# Reading an antibody interface with a general secretion pathway protein

## The starting design and how it sits

The starting design is an antibody Fv directed at a general secretion pathway domain protein from Bacillota.

Target sequence: MGPLIKEEVGQYIEQRMKQAGAKMPIFTPAALEAIALQSQGLPRVINTLATTCLLYGCQLKKEQIDEEIVRMAVEEMGH

Starting design: VH: QVQLVQSGAEVKKPGASVKVSCKASGYKNYIYLYNWMRQAPGQGLEWMGWIYNFGSYTKYADKFQGRVTFTLDTSISTAYMELSRLRSDDTAVYYCARTALFDPGDEYWGQGTLVTVSS VL: DVVMTQSPLSLPVTLGQPASISCRSSQSLLLSDGDNMLHWYLQKPGQSPQLLIYKASNRFSGVPDRFSGSGSGTDFTLKISRVEAEDVGVYYCMQSLKNPLTFGQGTKLEIK

Modelled complex:
Amino acid sequence: MGPLIKEEVGQYIEQRMKQAGAKMPIFTPAALEAIALQSQGLPRVINTLATTCLLYGCQLKKEQIDEEIVRMAVEEMGH
Amino acid sequence: QVQLVQSGAEVKKPGASVKVSCKASGYKNYIYLYNWMRQAPGQGLEWMGWIYNFGSYTKYADKFQGRVTFTLDTSISTAYMELSRLRSDDTAVYYCARTALFDPGDEYWGQGTLVTVSS
Amino acid sequence: DVVMTQSPLSLPVTLGQPASISCRSSQSLLLSDGDNMLHWYLQKPGQSPQLLIYKASNRFSGVPDRFSGSGSGTDFTLKISRVEAEDVGVYYCMQSLKNPLTFGQGTKLEIK
């Protein structure tokens, strides 16, 4: 699958969260935008970044993933 | 009600390995982070690392890197911690704790597993 | 690593009197949304640790309201307004902002 455009990235993430059992929006709009920018629309990078954000959401006892958590996830991925 | 039940106490020789299990009971609907800690006799708590049940992510504290491995068997809701090349200073009670994603009030600890390493 | 320093390490208290435990971190635990990644645990004699307070000031389910947490950034306090016999044990602060997760040394609360 080729790169997703910015709008498609948010839809992709939200659909995968529903498939994982989410009952309400988990990522803030700012977080989705940050993921789209950092991933360059590449599905493999989107998946890794979103998964790392969910991890930090759990560790930090958050109810939603904001853009600060996206920044933390980018730093954790070591680049 | 969620309970985490750990495997029983173990006595090991230096150089051996130990594998501690941590089985979650109750209904499982969420993504969970499992933390592993230990507590040497008369000492405080030390974090060993975590494993995340969504994907294959682990993090090990530097002190244990190369000697510890975390695994999950999601089919039986069980997390495992294996520590190799045991030394006498690995004698401790080992704890698992589980935190649910998006429910900060969902944190439970296992009862602890005493691992004694002696010659 | 983030170093967590508790004081006092030993806390004898008369039944019914207040108690206060301090925890200091070597780095700020404050996030931009105002949350502090500092948590308090009680380990009663012979038991595993139990969460008391999460994110500095939120009581965990079932924790009596005589327990309260306060502080921000690097300095945090756990208070017990009136100590009861069931409060005996070792109290730990823990930070969850940075890996490795780190605990304070523990404060042993005893009835004198």

None of these antibodies has been made or assayed, and all structures and outcomes are computed. Binder residues carry HC or LC for the heavy or light chain, and unprefixed residues belong to the target. Numbering runs sequentially along each chain and follows no antibody scheme.

The heavy chain covers a largely nonpolar helical surface formed by T51, L54, L55 and C58. Next to it, Q59 forms hydrogen bonds with HC W50, LC S96 and LC N99, while L60 meets LC M37. In the following loop, K61 pairs with HC E107, and K62 with LC D33 and LC D35. Farther along, E68 forms hydrogen bonds with LC S32.

## The helical surface and L60

What happens when HC Y52F removes a hydroxyl beside the target helix?

Result: The variant scores far above the starting design and becomes the current lead. The ring still lies against T51, L54 and L55, although the hydrogen bond to the L55 backbone is gone. Burying a hydroxyl on this mostly nonpolar surface may cost more than that bond repays.

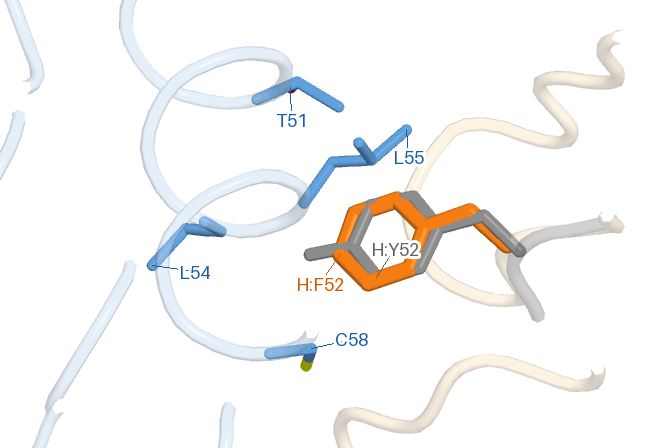
HC Y52F is shown with the old side chain in gray, the new one in orange, and target residues T51, L54, L55 and C58 in blue. Only one of the repeated predictions is pictured each time, with dashes for its possible hydrogen bonds; some don't hold up in repeat predictions, and the text doesn't count them.

How does LC M37I fare next to L60?

Result: The change is predicted to be beneficial and is carried forward. Both side chains contact L60, but the branched, less flexible isoleucine may fit it better. Elsewhere, HC L101 regains contact with L54, while HC F54 loses M17 and A20.

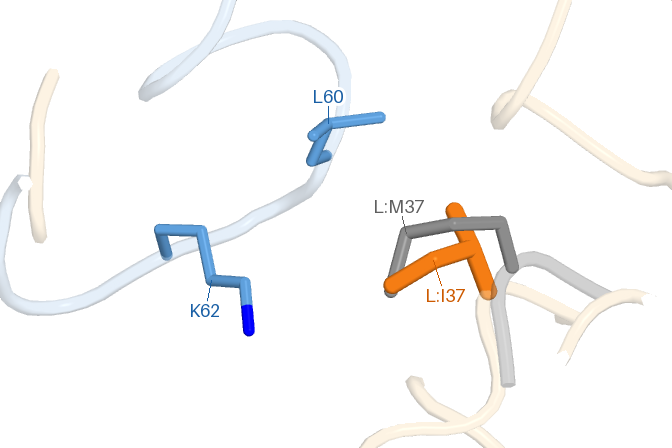
LC M37I is shown beside L60 and K62.

## Around Q59 and the lysine loop

What follows from the larger side chains of HC G55H + HC P104W?

Result: The pair is predicted to be neutral, so the current lead stays. The histidine reaches T51, where glycine has no steady contact, and the tryptophan lies against K61 and K62 in place of proline's K61 and E63. The added bulk brings no evident net gain.

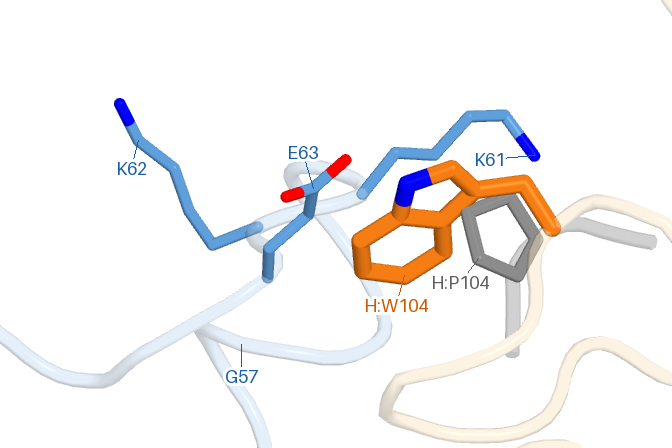
HC P104W is shown with G57, K61, K62 and E63.

Does LC S96Q suit the site beside Q59?

Result: This variant scores below the current lead and is set aside. The binder's backbone still bonds to Q59, but the serine side chain's hydrogen bond to the Q59 backbone disappears, as does the contact of LC L101 with Q59. Glutamine is probably too long to reproduce serine's geometry.

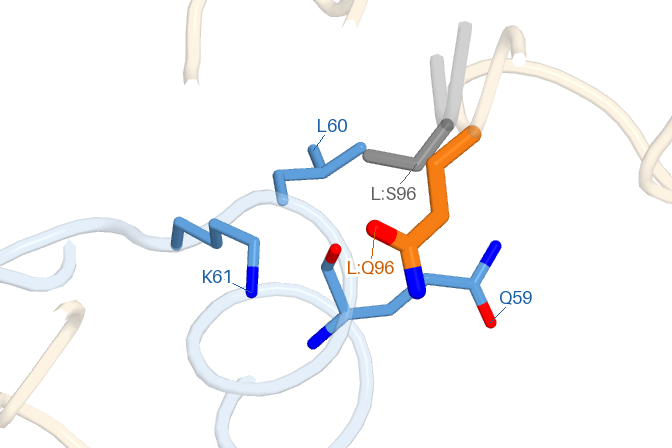
LC S96Q appears alongside Q59, L60 and K61.

What does an aromatic ring do in LC L31F?

Result: Its predicted effect is neutral, and it is not kept. Leucine touches E68, whereas phenylalanine also reaches L60, K62, I69 and M72. The neighboring LC S32 loses its backbone hydrogen bond to E68, which may offset the wider coverage.

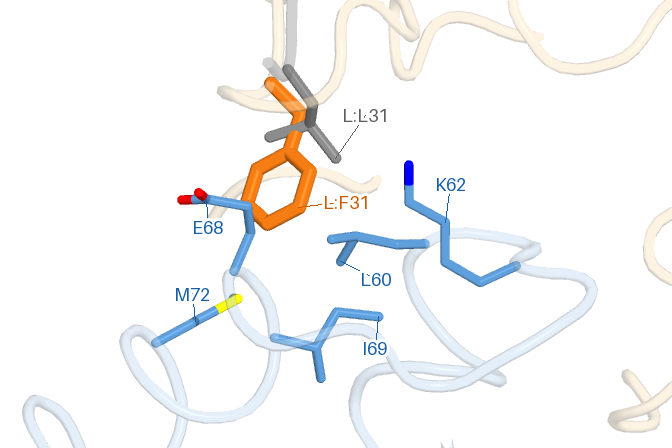
LC L31F is shown among L60, K62, E68, I69 and M72.

How does the interface respond to LC D35G + LC S96K?

Result: The pair is predicted to be strongly deleterious and is dropped. Glycine gives up a salt bridge to K62. The lysine loses serine's hydrogen bond to the Q59 backbone and brings positive charge close to K61. Both changes plausibly clash with the needs of a positively charged loop, though their shares cannot be separated.

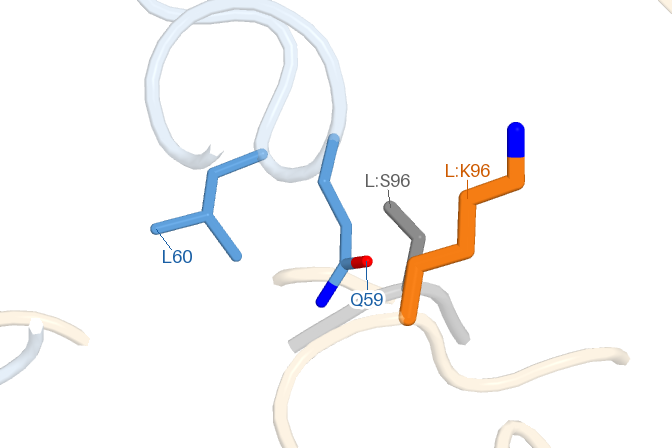
LC S96K is drawn with Q59 and L60.

## From T51 across to E68

What comes of exchanging a ring for an aliphatic side chain in HC F54L?

Result: The variant scores level with the current lead, which stands. Phenylalanine rests against T51 and L54, while leucine only grazes them. Close packing from this position therefore seems to contribute little.

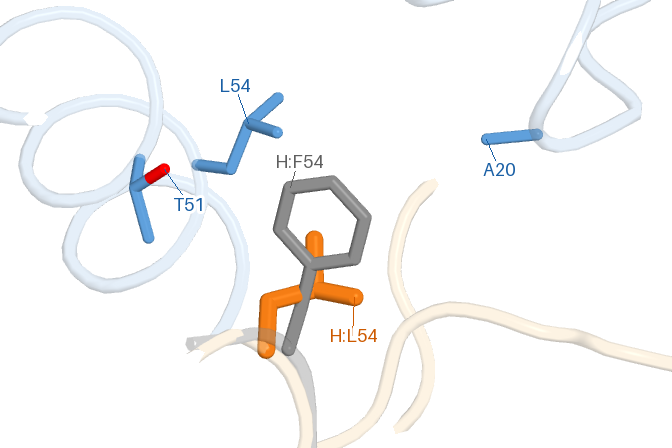
HC F54L is shown near A20, T51 and L54.

Where does LC S32H + LC I37F rank?

Result: It scores far below the current lead and is discarded. Histidine keeps a side-chain hydrogen bond to E68, but the backbone bond is lost. Phenylalanine extends past L60 to K62, and LC K55 no longer rests against K61. Crowding near the lysine loop is possible, but this variant alone cannot assign the loss to either change.

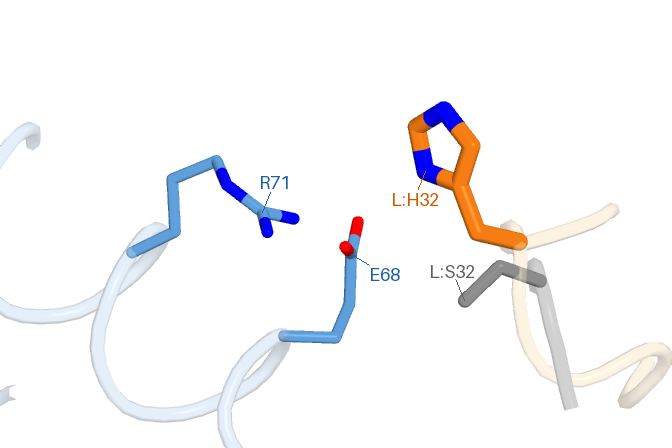
LC S32H is shown with E68 and R71.

What is the effect of HC F52M + LC L97Y?

Result: The combination is predicted to be deleterious and is not adopted. Methionine reaches T51, L54 and L55 as phenylalanine does, and the tyrosine, like the leucine it replaces, only brushes Q59, L60 and M72. A flexible chain may cover the helix less well than a flat ring, although the tyrosine or a lost backbone bond from LC S32 to E68 could also matter.

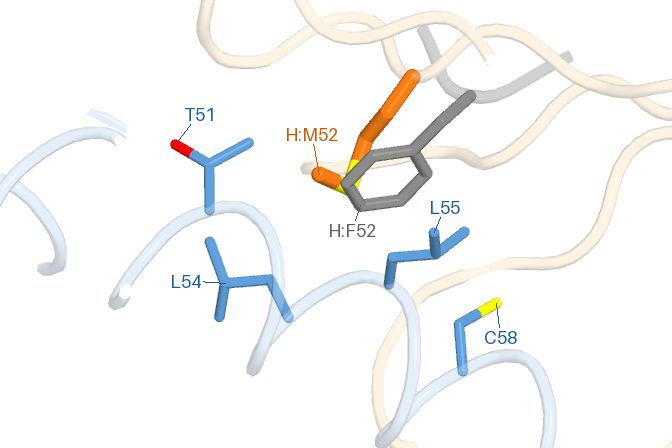
HC F52M appears against T51, L54, L55 and C58.

How does the polar substitution LC L101Q fare beside Q59?

Result: The prediction is neutral, and leucine stays. Either side chain lies against Q59, and glutamine adds no hydrogen bond, so its amide apparently has little to offer here.

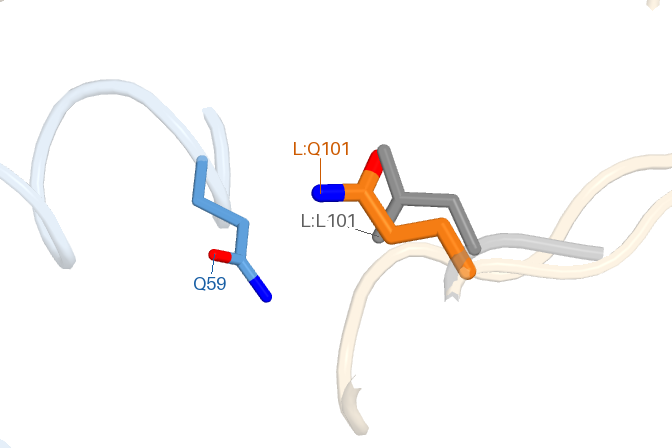
LC L101Q is drawn next to Q59.

What happens with the smaller side chains of HC F52I + LC L97A?

Result: A strongly deleterious effect is predicted, and the current lead is retained. Isoleucine keeps L54 and L55 but no longer reaches T51, while LC position 97 remains at the fringe of the interface. This again suggests that the ring of HC F52 matters, though neither the methionine nor the isoleucine is tried alone.

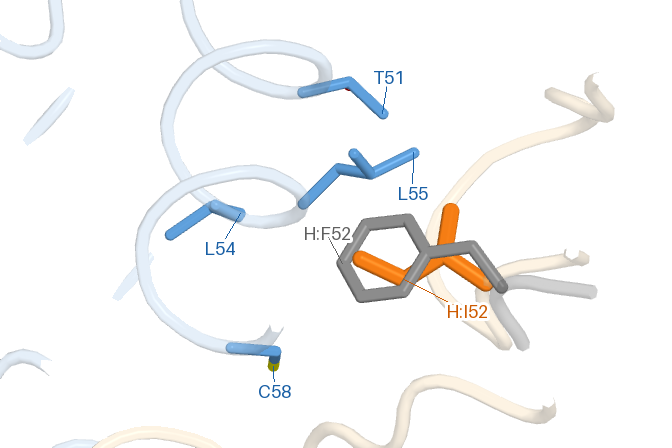
HC F52I is shown with T51, L54, L55 and C58.

What does LC S32H do by itself?

Result: Alone it is predicted to be neutral, and it is not carried forward. Histidine preserves both the backbone and side-chain hydrogen bonds to E68 and also leans against that residue. The large loss with LC S32H + LC I37F thus probably comes from the phenylalanine, or from the two changes in combination.

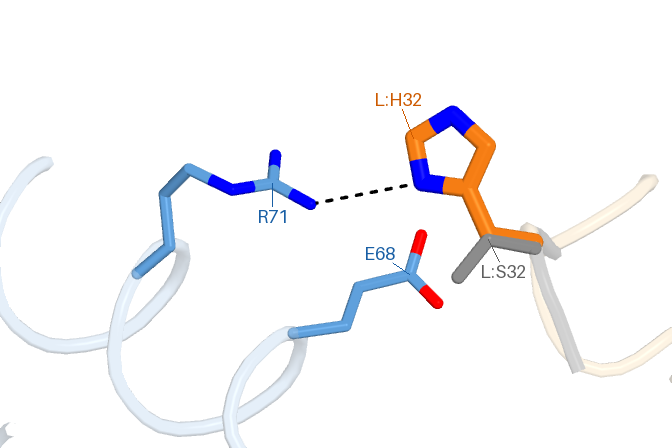
LC S32H appears beside E68 and R71.

How does HC L33M + LC I37Y compare with the current lead?

Result: The variant scores far below it and is set aside. Methionine keeps C58 and Q59 and adds L55, and tyrosine still meets L60. Nearby, however, LC D35 loses its salt bridge to K62, LC Y54 its contact with K61, and LC S32 its backbone bond to E68. Both variants with a ring at LC position 37 fare badly, which suggests that bulk there disturbs the neighbors, although HC L33M may contribute.

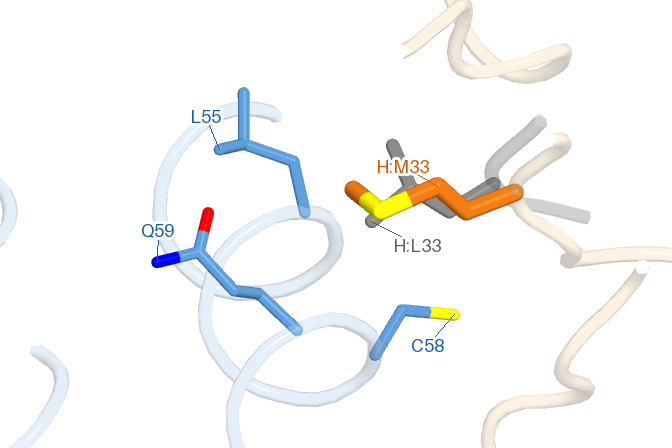
HC L33M is shown against L55, C58 and Q59.

## HC CDR3 and the patch around E63

What follows from HC F102S + HC G105E?

Result: The pair scores above the current lead, and both changes are carried forward. Phenylalanine spreads across I26, E63, Q64 and I65, whereas serine stays against E63 and forms a hydrogen bond with its backbone. HC L101 now reaches I26, so the smaller residue may let the loop settle differently. The glutamate has no steady target contact, but an indirect contribution cannot be excluded.

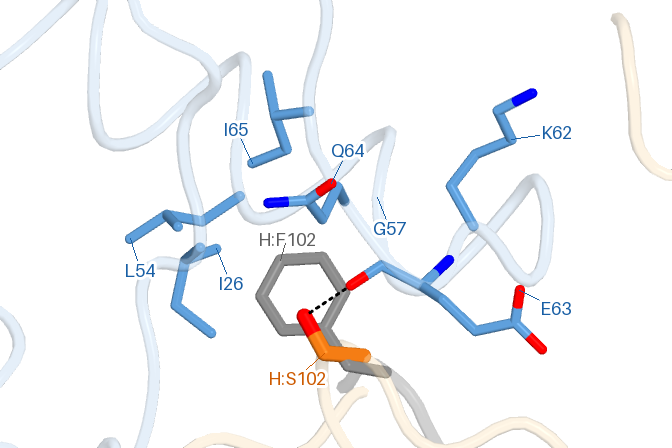
HC F102S is shown with nearby target residues, including I26, E63, Q64 and I65.

What do the threonines of HC S102T + LC D33T do?

Result: Together they are predicted to be neutral, and neither is kept. HC T102 touches I26 and E63 but lacks serine's hydrogen bond. LC T33 replaces the salt bridge to K62 with a hydrogen bond and removes a negative charge close to D66 and E68. Gains and losses may roughly cancel.

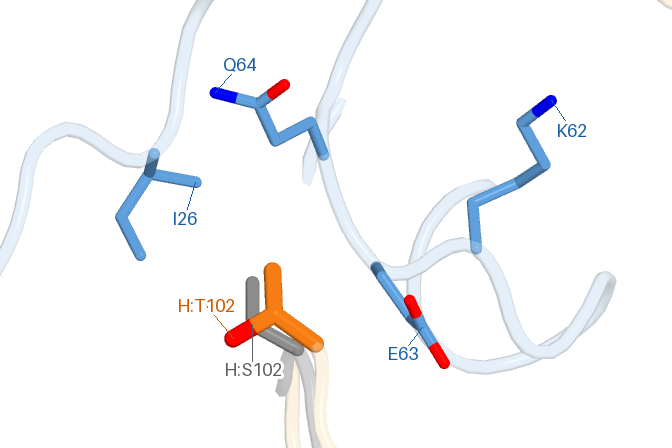
HC S102T is drawn with I26, K62, E63 and Q64.

## The edges near T51 and E68

Does the larger ring of HC Y57W make a difference?

Result: The variant scores about the same as the current lead, so tyrosine remains. Tryptophan extends the contact from T51 to T48 and T52, but covering these small, partly polar side chains seems to earn little.

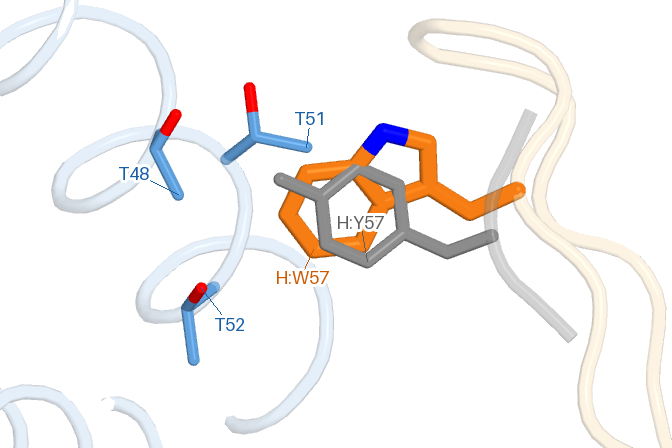
HC Y57W is shown beside T48, T51 and T52.

What about removing the hydroxyl at that position with HC Y57F?

Result: This change is also predicted to be neutral and is left out. Phenylalanine keeps T51 and adds T52. The same substitution gives a large predicted gain at HC position 52, so the cost of a hydroxyl appears to depend on its surroundings.

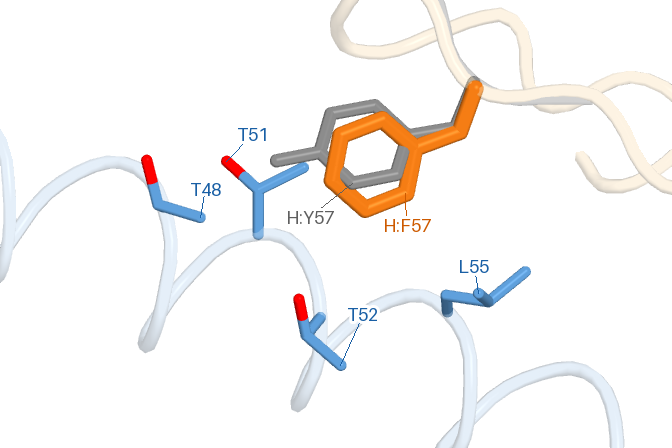
HC Y57F appears with T48, T51, T52 and L55.

How does LC S32P fare opposite E68?

Result: It scores on a par with the current lead, which is unchanged. Proline has neither a backbone NH nor a hydroxyl, so it touches E68 without serine's hydrogen bonds, and LC L31 loses its contact with E68. The contacts do not explain the tolerance, but it suggests that these bonds are dispensable.

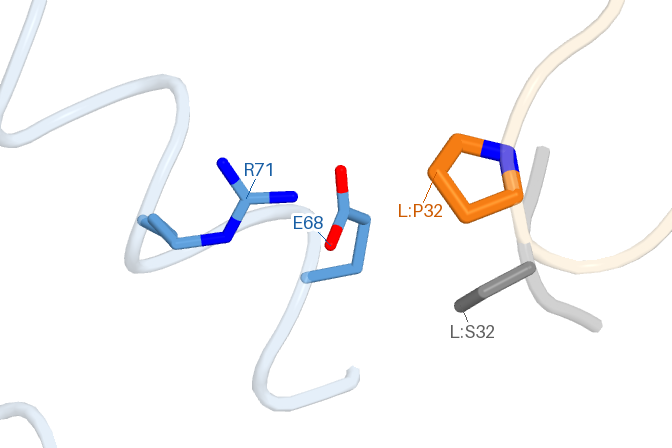
LC S32P is drawn beside E68 and R71.

## The whole interface

The best design carries HC Y52F + HC F102S + HC G105E + LC M37I. It scores far above the starting design, and its interface is predicted with confidence.

Final design: VH: QVQLVQSGAEVKKPGASVKVSCKASGYKNYIYLYNWMRQAPGQGLEWMGWIFNFGSYTKYADKFQGRVTFTLDTSISTAYMELSRLRSDDTAVYYCARTALSDPEDEYWGQGTLVTVSS VL: DVVMTQSPLSLPVTLGQPASISCRSSQSLLLSDGDNILHWYLQKPGQSPQLLIYKASNRFSGVPDRFSGSGSGTDFTLKISRVEAEDVGVYYCMQSLKNPLTFGQGTKLEIK

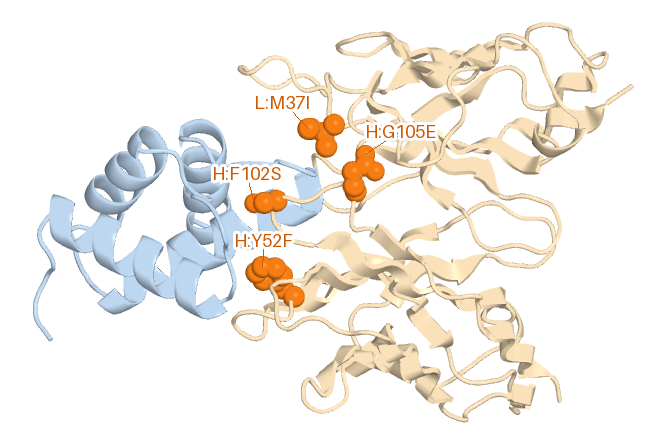
The final complex is shown with the target in pale blue, the binder in pale orange, and the side chains that differ from the start as orange spheres.

## What this target wants from a binder

On the helical surface of T51, L54, L55 and C58, the predictions favor an aromatic ring without a hydroxyl at HC position 52. Against L60 they favor a compact, branched isoleucine at LC position 37. Near E63 they prefer a small polar residue at HC position 102, a preference seen only alongside HC E105.

The polar center appears best served by a short hydrogen-bonding side chain, LC S96, at the Q59 backbone, and by acidic partners for the lysines, with HC E107 at K61 and LC D35 at K62. HC positions 54 and 57 and LC positions 31, 32 and 101 tolerate the changes tried, and extra contact there brings no predicted gain.

The predictions argue against a long side chain at LC position 96. On the evidence of paired changes, they also disfavor a ring at LC position 37, an aliphatic residue at HC position 52, and a more positive surface facing K61 and K62.